The starting design is an antibody Fv against the molybdopterin synthase sulfur carrier subunit from Alphaproteobacteria.

Starting design: VH: EVQLLESGGGLVQPGGSLRLSCAASGFKVIEDLMSWVRQAPGKGLEWVSSIIGRDDSTYYADSVKGRFTISRDNSKNTLYLQMNSLRAEDTAVYYCARRKAGGSSSNESGIVWGQGTTVTVSS VL: QAVLTQPASLSASPGASASLTCTLRSGESIRGYWVYWYQQKPGSPPQYLLRYVSDSAKQQGSGVPSRFSGSKDASANAGILLISGLQSEDEADYYCMIYLDSKEVFGGGTKLTVL

Target: MTKLLFFGRTRDAAGCGEMDCEIPAAIESVADLRAWIASRDPALGAVLAARDIRVAADQCICVNEGASIRGASEIAFMPPLSGG

Computed backbone of the complex, before any changes:
């Protein structure tokens, strides 16, 4: 059981700030996770695909799309802080 | 306010073609997930096709793949469904539907359906 | 076989509750899916009611009364639409939907009769 956290515009797209889900063991990387979410929620997947959306696994920023999320308890999707 | 208005339905013979249109207002069709969903007389809802993202990722039901093409014209803010090689089983009310994907849009309704346009495929 | 199965019909009395099921037959767990619910009255297009993954991940449609709620029954591998305090206006067809492999999959629909 993994908690997904959505901030900023990713929260709006997800319709919630957090979600508990069961991520299949085959999903190992950030890229795998984005594709898995998109297959289940294409509109959220399109928002998460933006290059400025950062991912953190257990509060550790994932530096690239190949970074592992295996075994994470929490995974956060974070846009840049709004400079508005 | 968010609105969808379908048009282009009608009576057509098997093997014929039609193009459906869905004029959108209150949001930009390029920013959201846009779908066609149909309902045959007395039957349930059946997804037909979707388009999402600025790269125009498209998806089709197996029953229409190769015969139908979803597209959009962003300057007219209009979604299209080109239907070729029509069959009797394509007879249905065709609905245009939108799911908000977020992005830069202001707060708005999340999921909206049009009123539908009727396609009848009959000799 | 249908990927999402709904009972064809359900009857309930005014003021009672109706529990509409949407069973996932794909071999995967319903727990990982957003379950979308739509209401359709005769002669009208469908209207969005709500979507549900969990109590922490759900969304009510704009203007949809709070007596409509979502849940899941893990033992049945099903999404649930609960309608409490049934009113005559709730008589309608109800459809569930999920995204599966980026495609929309609808259940067959349940006709709810309020007697």
């Amino acid at each position: 059981m993994t908690k997904l956290l959505f901030f900023g515009r990713t929260r709006d797209a997800a319709g919630c700030g957090e979600m508990d889900c069961e991520i299949p063991a085959a999903i190992e990387s950030v890229a795998d996770l984005r594709a898995w979410i998109a297959s289940r929620d294409p509109a959220l997947g399109a928002v998460l695909a933006a290059r400025d959306i950062r991912v953190a696994a257990d509060q550790c920023i994932c530096v690239n799309e190949g970074a592992s999320i295996r075994g994470a308890s929490e995974i956060a999707f974070m846009p840049p802080l709004s400079g508005g | 306010e968010v609105q969808l208005l379908e048009s282009g339905g009608g009576l057509v013979q098997p093997g014929g073609s039609l193009r459906l249109s869905c004029a959108a207002s209150g949001f930009k069709v390029i920013e959201d997930l846009m779908s066609w969903v149909r309902q045959a007389p007395g039957k349930g809802l059946e997804w037909v096709s979707s388009i999402i993202g600025r790269d125009d990722s498209t998806y089709y039901a197996d029953s229409v793949k190769g015969r139908f093409t979803i597209s959009r014209d962003n300057s007219k803010n209009t979604l299209y469904l080109q239907m070729n090689s029509l069959r009797a089983e394509d007879t249905a009310v065709y609905y245009c539907a939108r799911r908000k994907a977020g992005g830069s849009s202001s707060n708005e309704s999340g999921i909206v359906w049009g009123q539908g346009t009727t396609v009848t495929v009959s000799s | 076989q249908a990927v999402l199965t709904q009972p064809a019909s359900l009857s309930a009395s005014p003021g009672a509750s109706a529990s509409l099921t949407c069973t996932l037959r794909s071999g995967e767990s319903i727990r990982g899916y957003w379950v979308y619910w739509y209401q359709q009255k005769p002669g009208s297009p469908p209207q969005y009611l709500l979507r549900y993954v969990s109590d922490s991940a759900k969304q009510q449609g704009s203007g949809v009364p709070s007596r409509f709620s979502g849940s899941k029954d893990a033992s049945a591998n099903a999404g649930i639409l609960l309608i409490s305090g049934l009113q005559s206006e709730d008589e309608a067809d109800y459809y569930c939907m999920i995204y599966l492999d980026s495609k929309e999959v609808f259940g067959g629909g349940t006709k709810l009769t309020v007697l």

Structures and effects on binding, whether gains, losses or ties, are computed rather than measured. Binder residues carry H: (heavy) or L: (light), target residues have no prefix, and numbering is sequential along each chain.

The light chain makes most of the contacts. L:Glu28, L:Gly32, L:Tyr33 and L:Tyr99 gather around Arg40 on a target helix, while L:Asp101 and L:Ser102 hydrogen-bond to the Ser39 backbone. L:Trp34, L:Val53 and L:Ala57 cover Met19 on a strand, and L:Arg31 pairs with Glu22. From the heavy chain, H:Arg99 reaches Ala13, Asp41 and Ala43, H:Ala101 meets Ala43, and H:Ile52 rests on Ala46.

## Mutant 1: L:Y33K

L:Tyr33 in CDR-L1 lies against Arg40. What does lysine do here?

Prediction: Predicted affinity decreases, and the starting design remains the parent sequence. No reliable pose emerges, but a positive charge probably makes a poorer neighbour for arginine than an aromatic ring does.

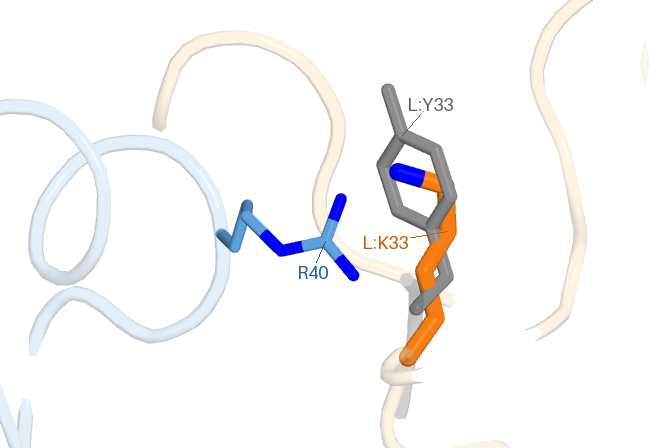
L:Y33K beside Arg40, with the old side chain gray, the new one orange and target residues blue. Here and below, any dashes link polar atoms that lie close in one sampled model; some don't hold up in repeat predictions, and the text doesn't count them.

## Mutant 2: L:V53A

L:Val53 in CDR-L2 contacts Met19. Does trimming it to alanine matter?

Prediction: Predicted affinity is essentially unchanged, and valine stays. Alanine only grazes Met19, suggesting that the valine contact contributes little.

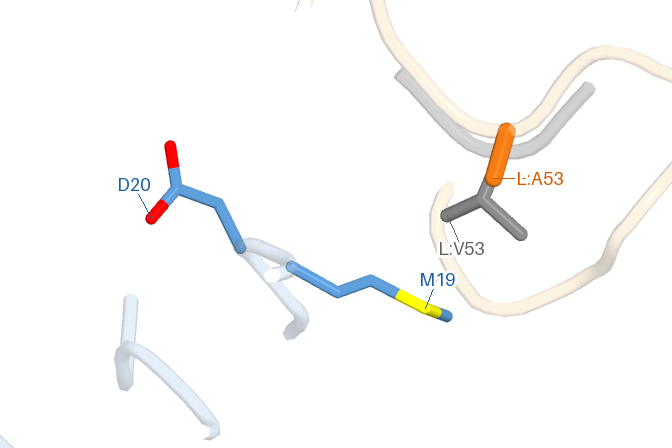
L:V53A with Met19 and Asp20.

## Mutant 3: H:G53N

H:Gly53 in CDR-H2 has no stable target contact. What follows from giving it an asparagine side chain?

Prediction: The swap is predicted to boost binding greatly and enters the parent sequence. H:Asn53 sits against Ala43 and hydrogen-bonds to its backbone. H:Leu33 also gains Ala43, while H:Ile52 leaves Ala46. The short amide probably anchors the heavy chain on this helix.

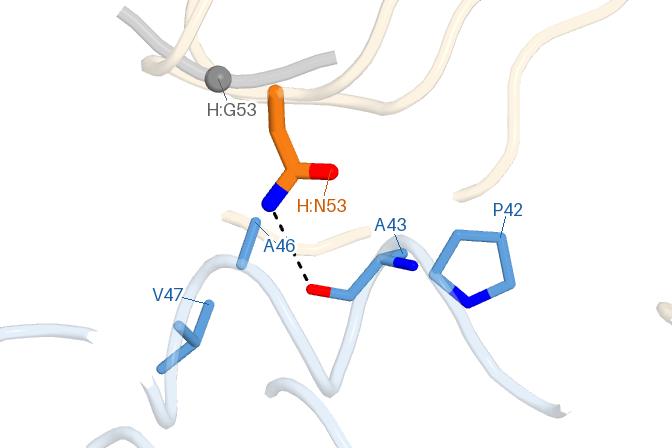
H:G53N with Pro42, Ala43, Ala46 and Val47, the old binder overlaid on the new pose.

## Mutant 4: L:S102N

L:Ser102 in CDR-L3 bonds to Ser39, backbone to backbone. How does asparagine fare?

Prediction: Predicted affinity is far lower, so serine stays. The complex cannot be modelled with confidence, leaving the cause unclear.

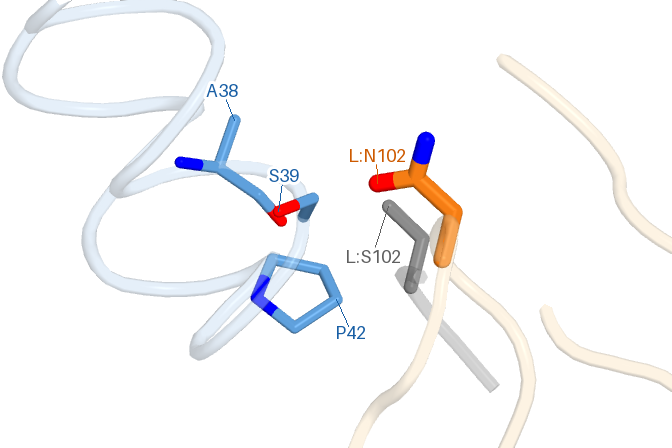
L:S102N with Ala38, Ser39 and Pro42.

## Mutant 5: L:Y33F

In the current parent sequence, L:Tyr33 both lies against Arg40 and hydrogen-bonds to it. What happens without its hydroxyl?

Prediction: Predicted affinity decreases, and the swap is dropped. Phenylalanine keeps the packing, joined by L:Trp34, but cannot make the bond. H:Asn53 loses Ala43 and H:Arg99 its bond to Ala13, so the hydroxyl may help position the whole Fv.

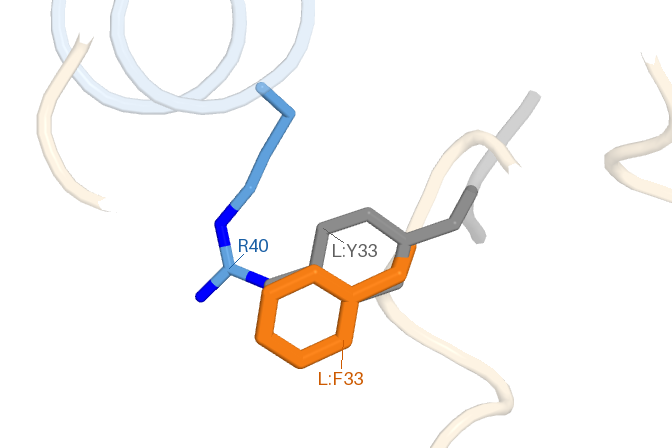
L:Y33F beside Arg40.

## Mutant 6: L:S102L

What if leucine replaces L:Ser102, the backbone partner of Ser39?

Prediction: This is predicted to diminish binding sharply and is discarded. Leucine touches Ala38, Ser39 and Pro42, while H:Arg54 gains Ala46 and L:Trp34 gains Arg40. However, the backbone bond disappears, and H:Leu33 and H:Asn53 leave Ala43. The added packing apparently cannot repay those losses.

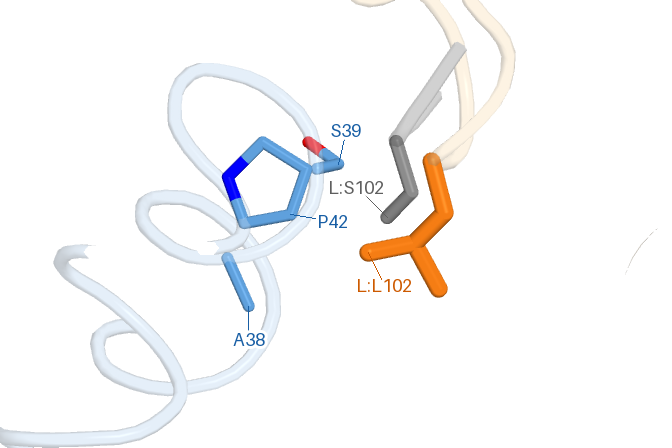
L:S102L with Ala38, Ser39 and Pro42.

## Mutant 7: L:S29M

L:Ser29 in CDR-L1 just brushes Arg40. What does the longer methionine do?

Prediction: Predicted affinity is much lower, and serine remains. Methionine finds no lasting contact, and H:Asn53 loses its bond to Ala43. Serine may support the loop's shape, though the contacts hardly explain so large a loss.

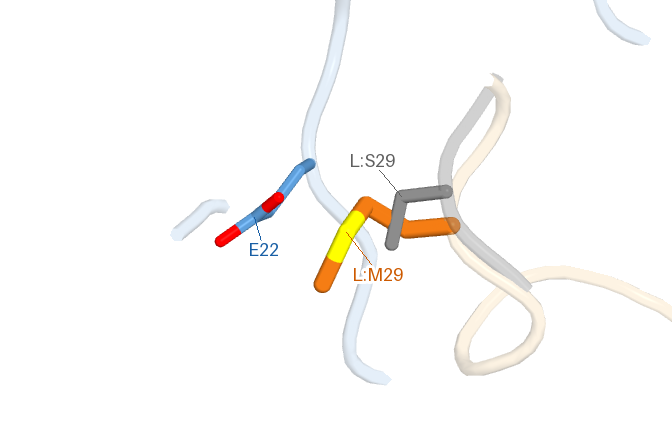
L:S29M with Glu22.

## Mutant 8: L:Y33W

L:Tyr33 offers Arg40 a ring and a hydrogen bond. How does tryptophan compare?

Prediction: Predicted affinity is lower, so tyrosine stays. Tryptophan contacts Arg40 without the bond, and the same heavy-chain contacts vanish as with phenylalanine. A larger ring seems no substitute for the hydroxyl.

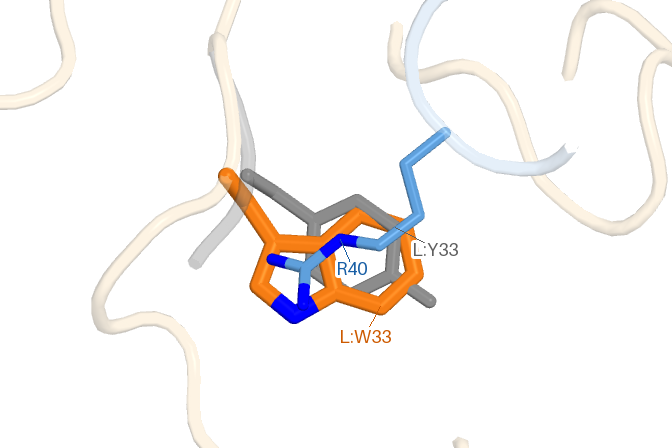
L:Y33W beside Arg40.

## Mutant 9: H:A101W, L:G32Y, L:V53M

H:Ala101 in CDR-H3 grazes Ala13, Ala43 and Val47, L:Gly32 in CDR-L1 brushes Arg40, and L:Val53 contacts Met19. What comes of enlarging all three?

Prediction: The set is predicted to diminish binding, and none is kept. L:Tyr32 reaches Glu22, Pro24 and Trp36, and L:Arg51 pairs with Asp41. Yet H:Trp101 only skims the target, L:Met53 has no stable contact, H:Asn53 loses Ala43, and H:Arg99 loses its Ala13 bond. No single swap can be blamed.

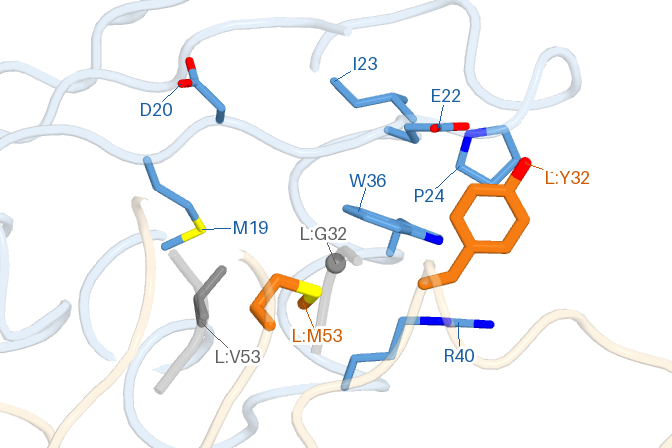
L:G32Y and L:V53M with target residues including Met19, Glu22, Pro24 and Trp36.

## Mutant 10: L:V53Y, L:Y99F, L:S102N

L:Val53 touches Met19, L:Tyr99 in CDR-L3 rests on Arg40 and Pro42, and L:Ser102 bonds to Ser39. How do these swaps act together?

Prediction: Predicted affinity increases, and all three join the parent sequence. L:Tyr53 keeps Met19 and adds a hydrogen bond to the Asp20 backbone. L:Phe99 preserves the ring contacts, and L:Asn102 keeps the backbone bond while nestling against Ser39. L:Arg51 gains a salt bridge to Asp41, whereas H:Arg99 loses Ala13 and Ala43, and L:Trp34 loses Cys16. Credit cannot be divided, but L:S102N fares badly alone, so its effect seems to depend on context.

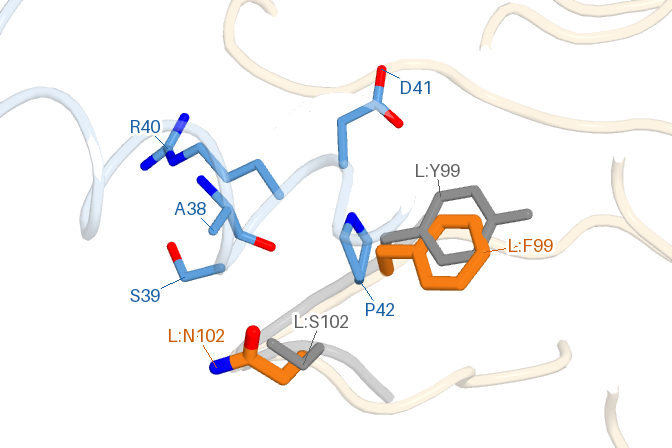
L:Y99F and L:S102N with Ala38 through Pro42.

## Mutant 11: L:Y33K

L:Tyr33 still lies against Arg40. How does lysine fare in this background?

Prediction: Predicted affinity decreases steeply, and tyrosine is retained. Again there is no trustworthy pose, and charge repulsion remains a plausible cause.

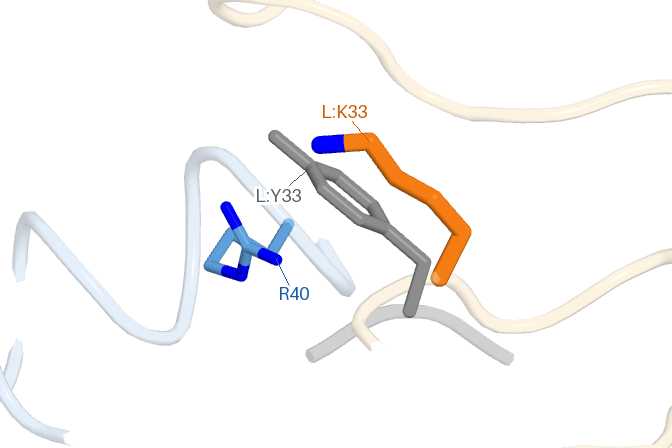
L:Y33K beside Arg40.

## Mutant 12: H:G102R

H:Gly102 in CDR-H3 bonds to Ala13, backbone to backbone. What does arginine do there?

Prediction: Predicted affinity is far lower, and the swap is dropped. The bond is lost, and arginine merely grazes Asp12 without forming a salt bridge. A side chain probably prevents the backbones from approaching closely.

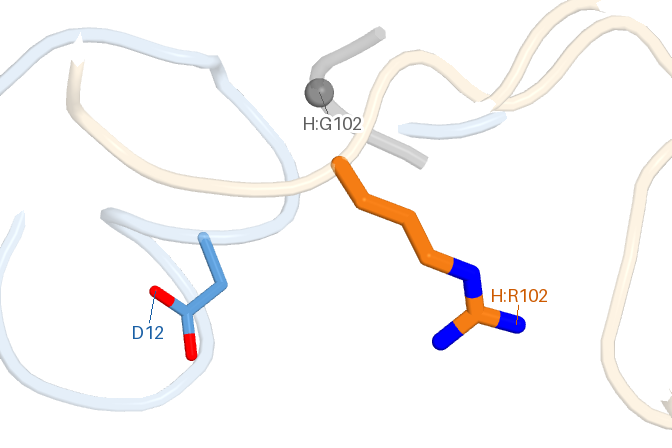
H:G102R with Asp12, the old binder overlaid on the new pose.

## Mutant 13: L:Y53R

L:Tyr53 covers Met19 and bonds to the Asp20 backbone. What changes with arginine?

Prediction: The swap is predicted to diminish binding greatly, so tyrosine stays. Arginine makes both local contacts, yet H:Asn53 loses Ala43. The local contacts do not explain the result, which may reflect a shifted pose.

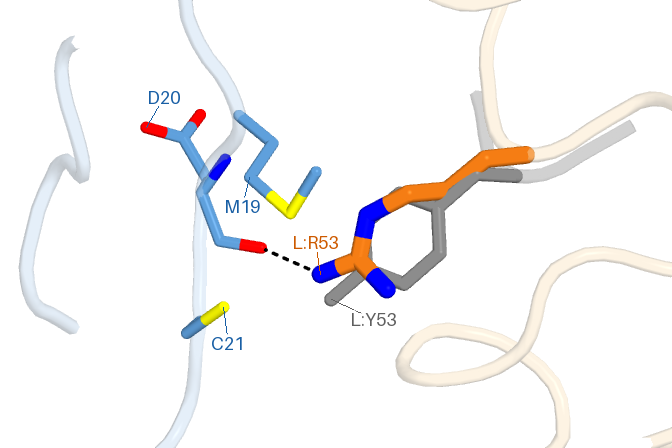
L:Y53R with Met19, Asp20 and Cys21.

## Mutant 14: H:G102H

How does histidine fare in place of H:Gly102, the backbone partner of Ala13?

Prediction: Predicted affinity decreases, and glycine remains. Histidine only brushes Asp12 and Ala13, the backbone bond goes, and L:Tyr53 loses its bond to Asp20. As with arginine, there seems to be little room for bulk.

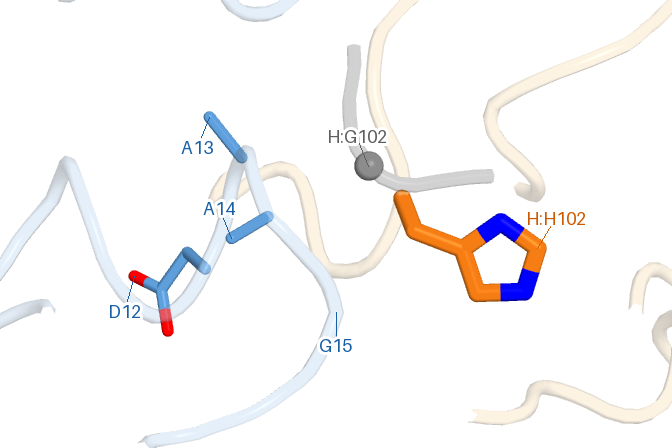
H:G102H with Asp12 through Gly15.

## Mutant 15: H:N53R, H:R99F, H:A101D

H:Asn53 bonds to Ala43, H:Arg99 in CDR-H3 now lacks a stable contact, and H:Ala101 sits against Ala13 and Ala43. What does replacing all three do?

Prediction: Predicted affinity is much lower, and the set is discarded. H:Arg53 touches Ala46 instead of Ala43, H:Phe99 skims Ala43, H:Asp101 meets Ala13 and Val47, and L:Asn102 loses its Ser39 packing. The missing Ala43 bond and a charge among nonpolar residues are plausible causes, though neither is isolated.

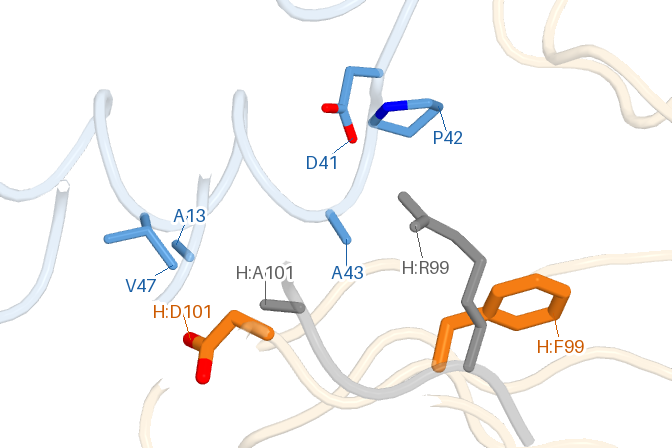
H:A101D and H:R99F with Ala13, Asp41, Pro42, Ala43 and Val47.

## Mutant 16: L:R51E

The framework residue L:Arg51 bonds to the Ala14 backbone and pairs with Asp41. What does reversing its charge do?

Prediction: Predicted affinity decreases sharply, so arginine stays. The pose is uncertain, but glutamate would probably repel Asp41, and its side chain cannot donate a hydrogen bond to the backbone.

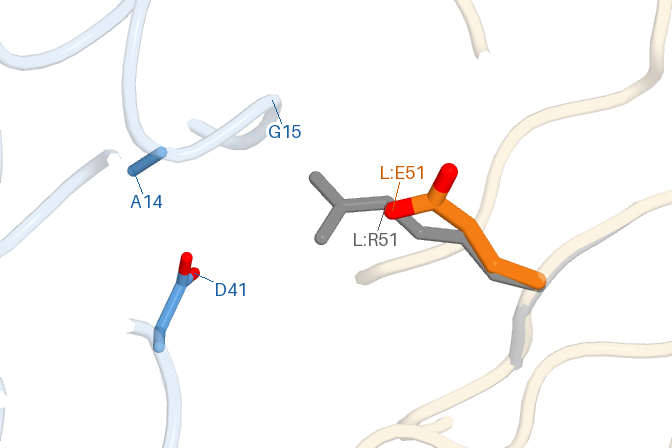
L:R51E with Ala14, Gly15 and Asp41, the mutant overlaid on the earlier pose.

## Mutant 17: L:G32N

The backbone of L:Gly32 hydrogen-bonds to Arg40. What follows from placing asparagine here?

Prediction: Predicted affinity is higher, and the swap enters the parent sequence. L:Asn32 bonds to the Glu22 backbone and rests against Glu22 and Trp36. This new attachment apparently outweighs losing both the old Arg40 bond and the salt bridge from L:Arg51 to Asp41.

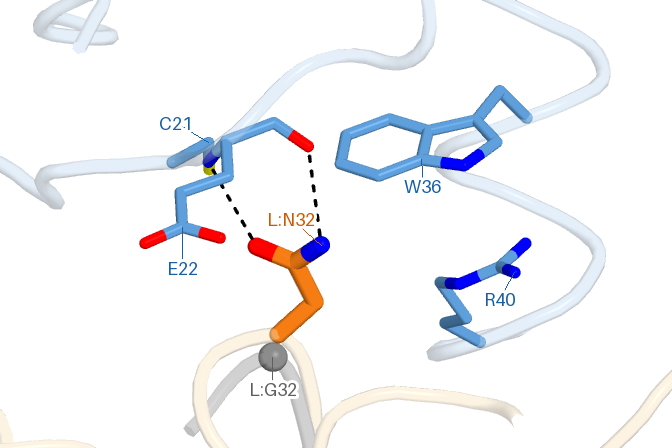
L:G32N with Cys21, Glu22, Trp36 and Arg40.

## Mutant 18: L:Y33R

L:Tyr33 again both contacts Arg40 and hydrogen-bonds to it. How does arginine compare?

Prediction: It is predicted to diminish binding severely and is not kept. L:Arg33 puts a positive charge close to Arg40, and L:Asn32 loses its packing against Glu22. Repulsion would fit both lysine results too.

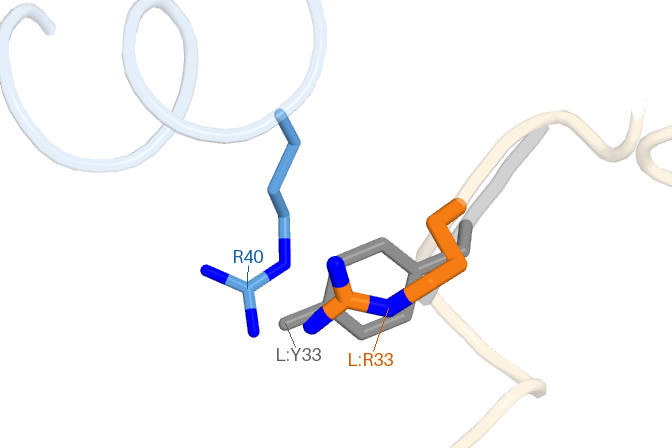
L:Y33R beside Arg40.

## What this target wants

The best design is mutant 17, carrying H:G53N, L:G32N, L:V53Y, L:Y99F and L:S102N. Its predicted affinity is far higher than the starting design's, and its interface is modelled with confidence.

Final design: VH: EVQLLESGGGLVQPGGSLRLSCAASGFKVIEDLMSWVRQAPGKGLEWVSSIINRDDSTYYADSVKGRFTISRDNSKNTLYLQMNSLRAEDTAVYYCARRKAGGSSSNESGIVWGQGTTVTVSS VL: QAVLTQPASLSASPGASASLTCTLRSGESIRNYWVYWYQQKPGSPPQYLLRYYSDSAKQQGSGVPSRFSGSKDASANAGILLISGLQSEDEADYYCMIFLDNKEVFGGGTKLTVL

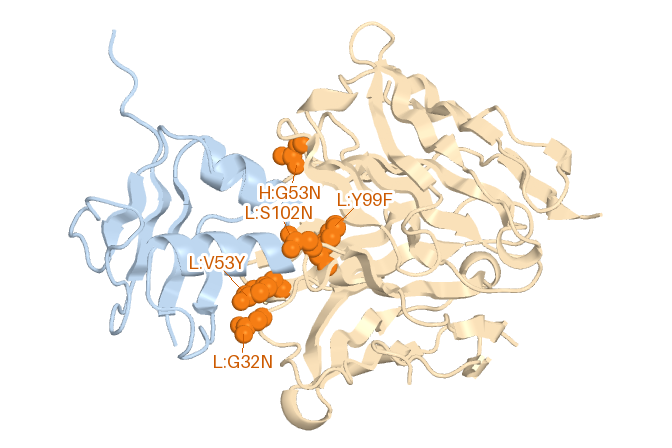
The final complex, with the target pale blue, the binder pale orange and side chains that differ from the start as orange spheres.

Around Arg40, the predictions favor tyrosine at L:33, apparently for both ring and hydroxyl, accompanied by L:Glu28 and an aromatic ring at L:99. They also favor hydrogen bonds to the target's backbone: asparagine at H:53 for Ala43, asparagine at L:32 for Glu22, arginine at L:51 for Ala14, and glycine at H:102 for Ala13. Tyrosine at L:53, over Met19 and Asp20, and asparagine at L:102, on Ser39, are favored as a set with L:Phe99.

The predictions disfavor positive charge at L:33, arginine at L:53, glutamate at L:51, bulk at H:102, methionine at L:29, and either leucine or a lone asparagine swap at L:102. Added packing is not enough in these models, where several weaker mutants gain local contacts while losing the bond between H:Asn53 and Ala43.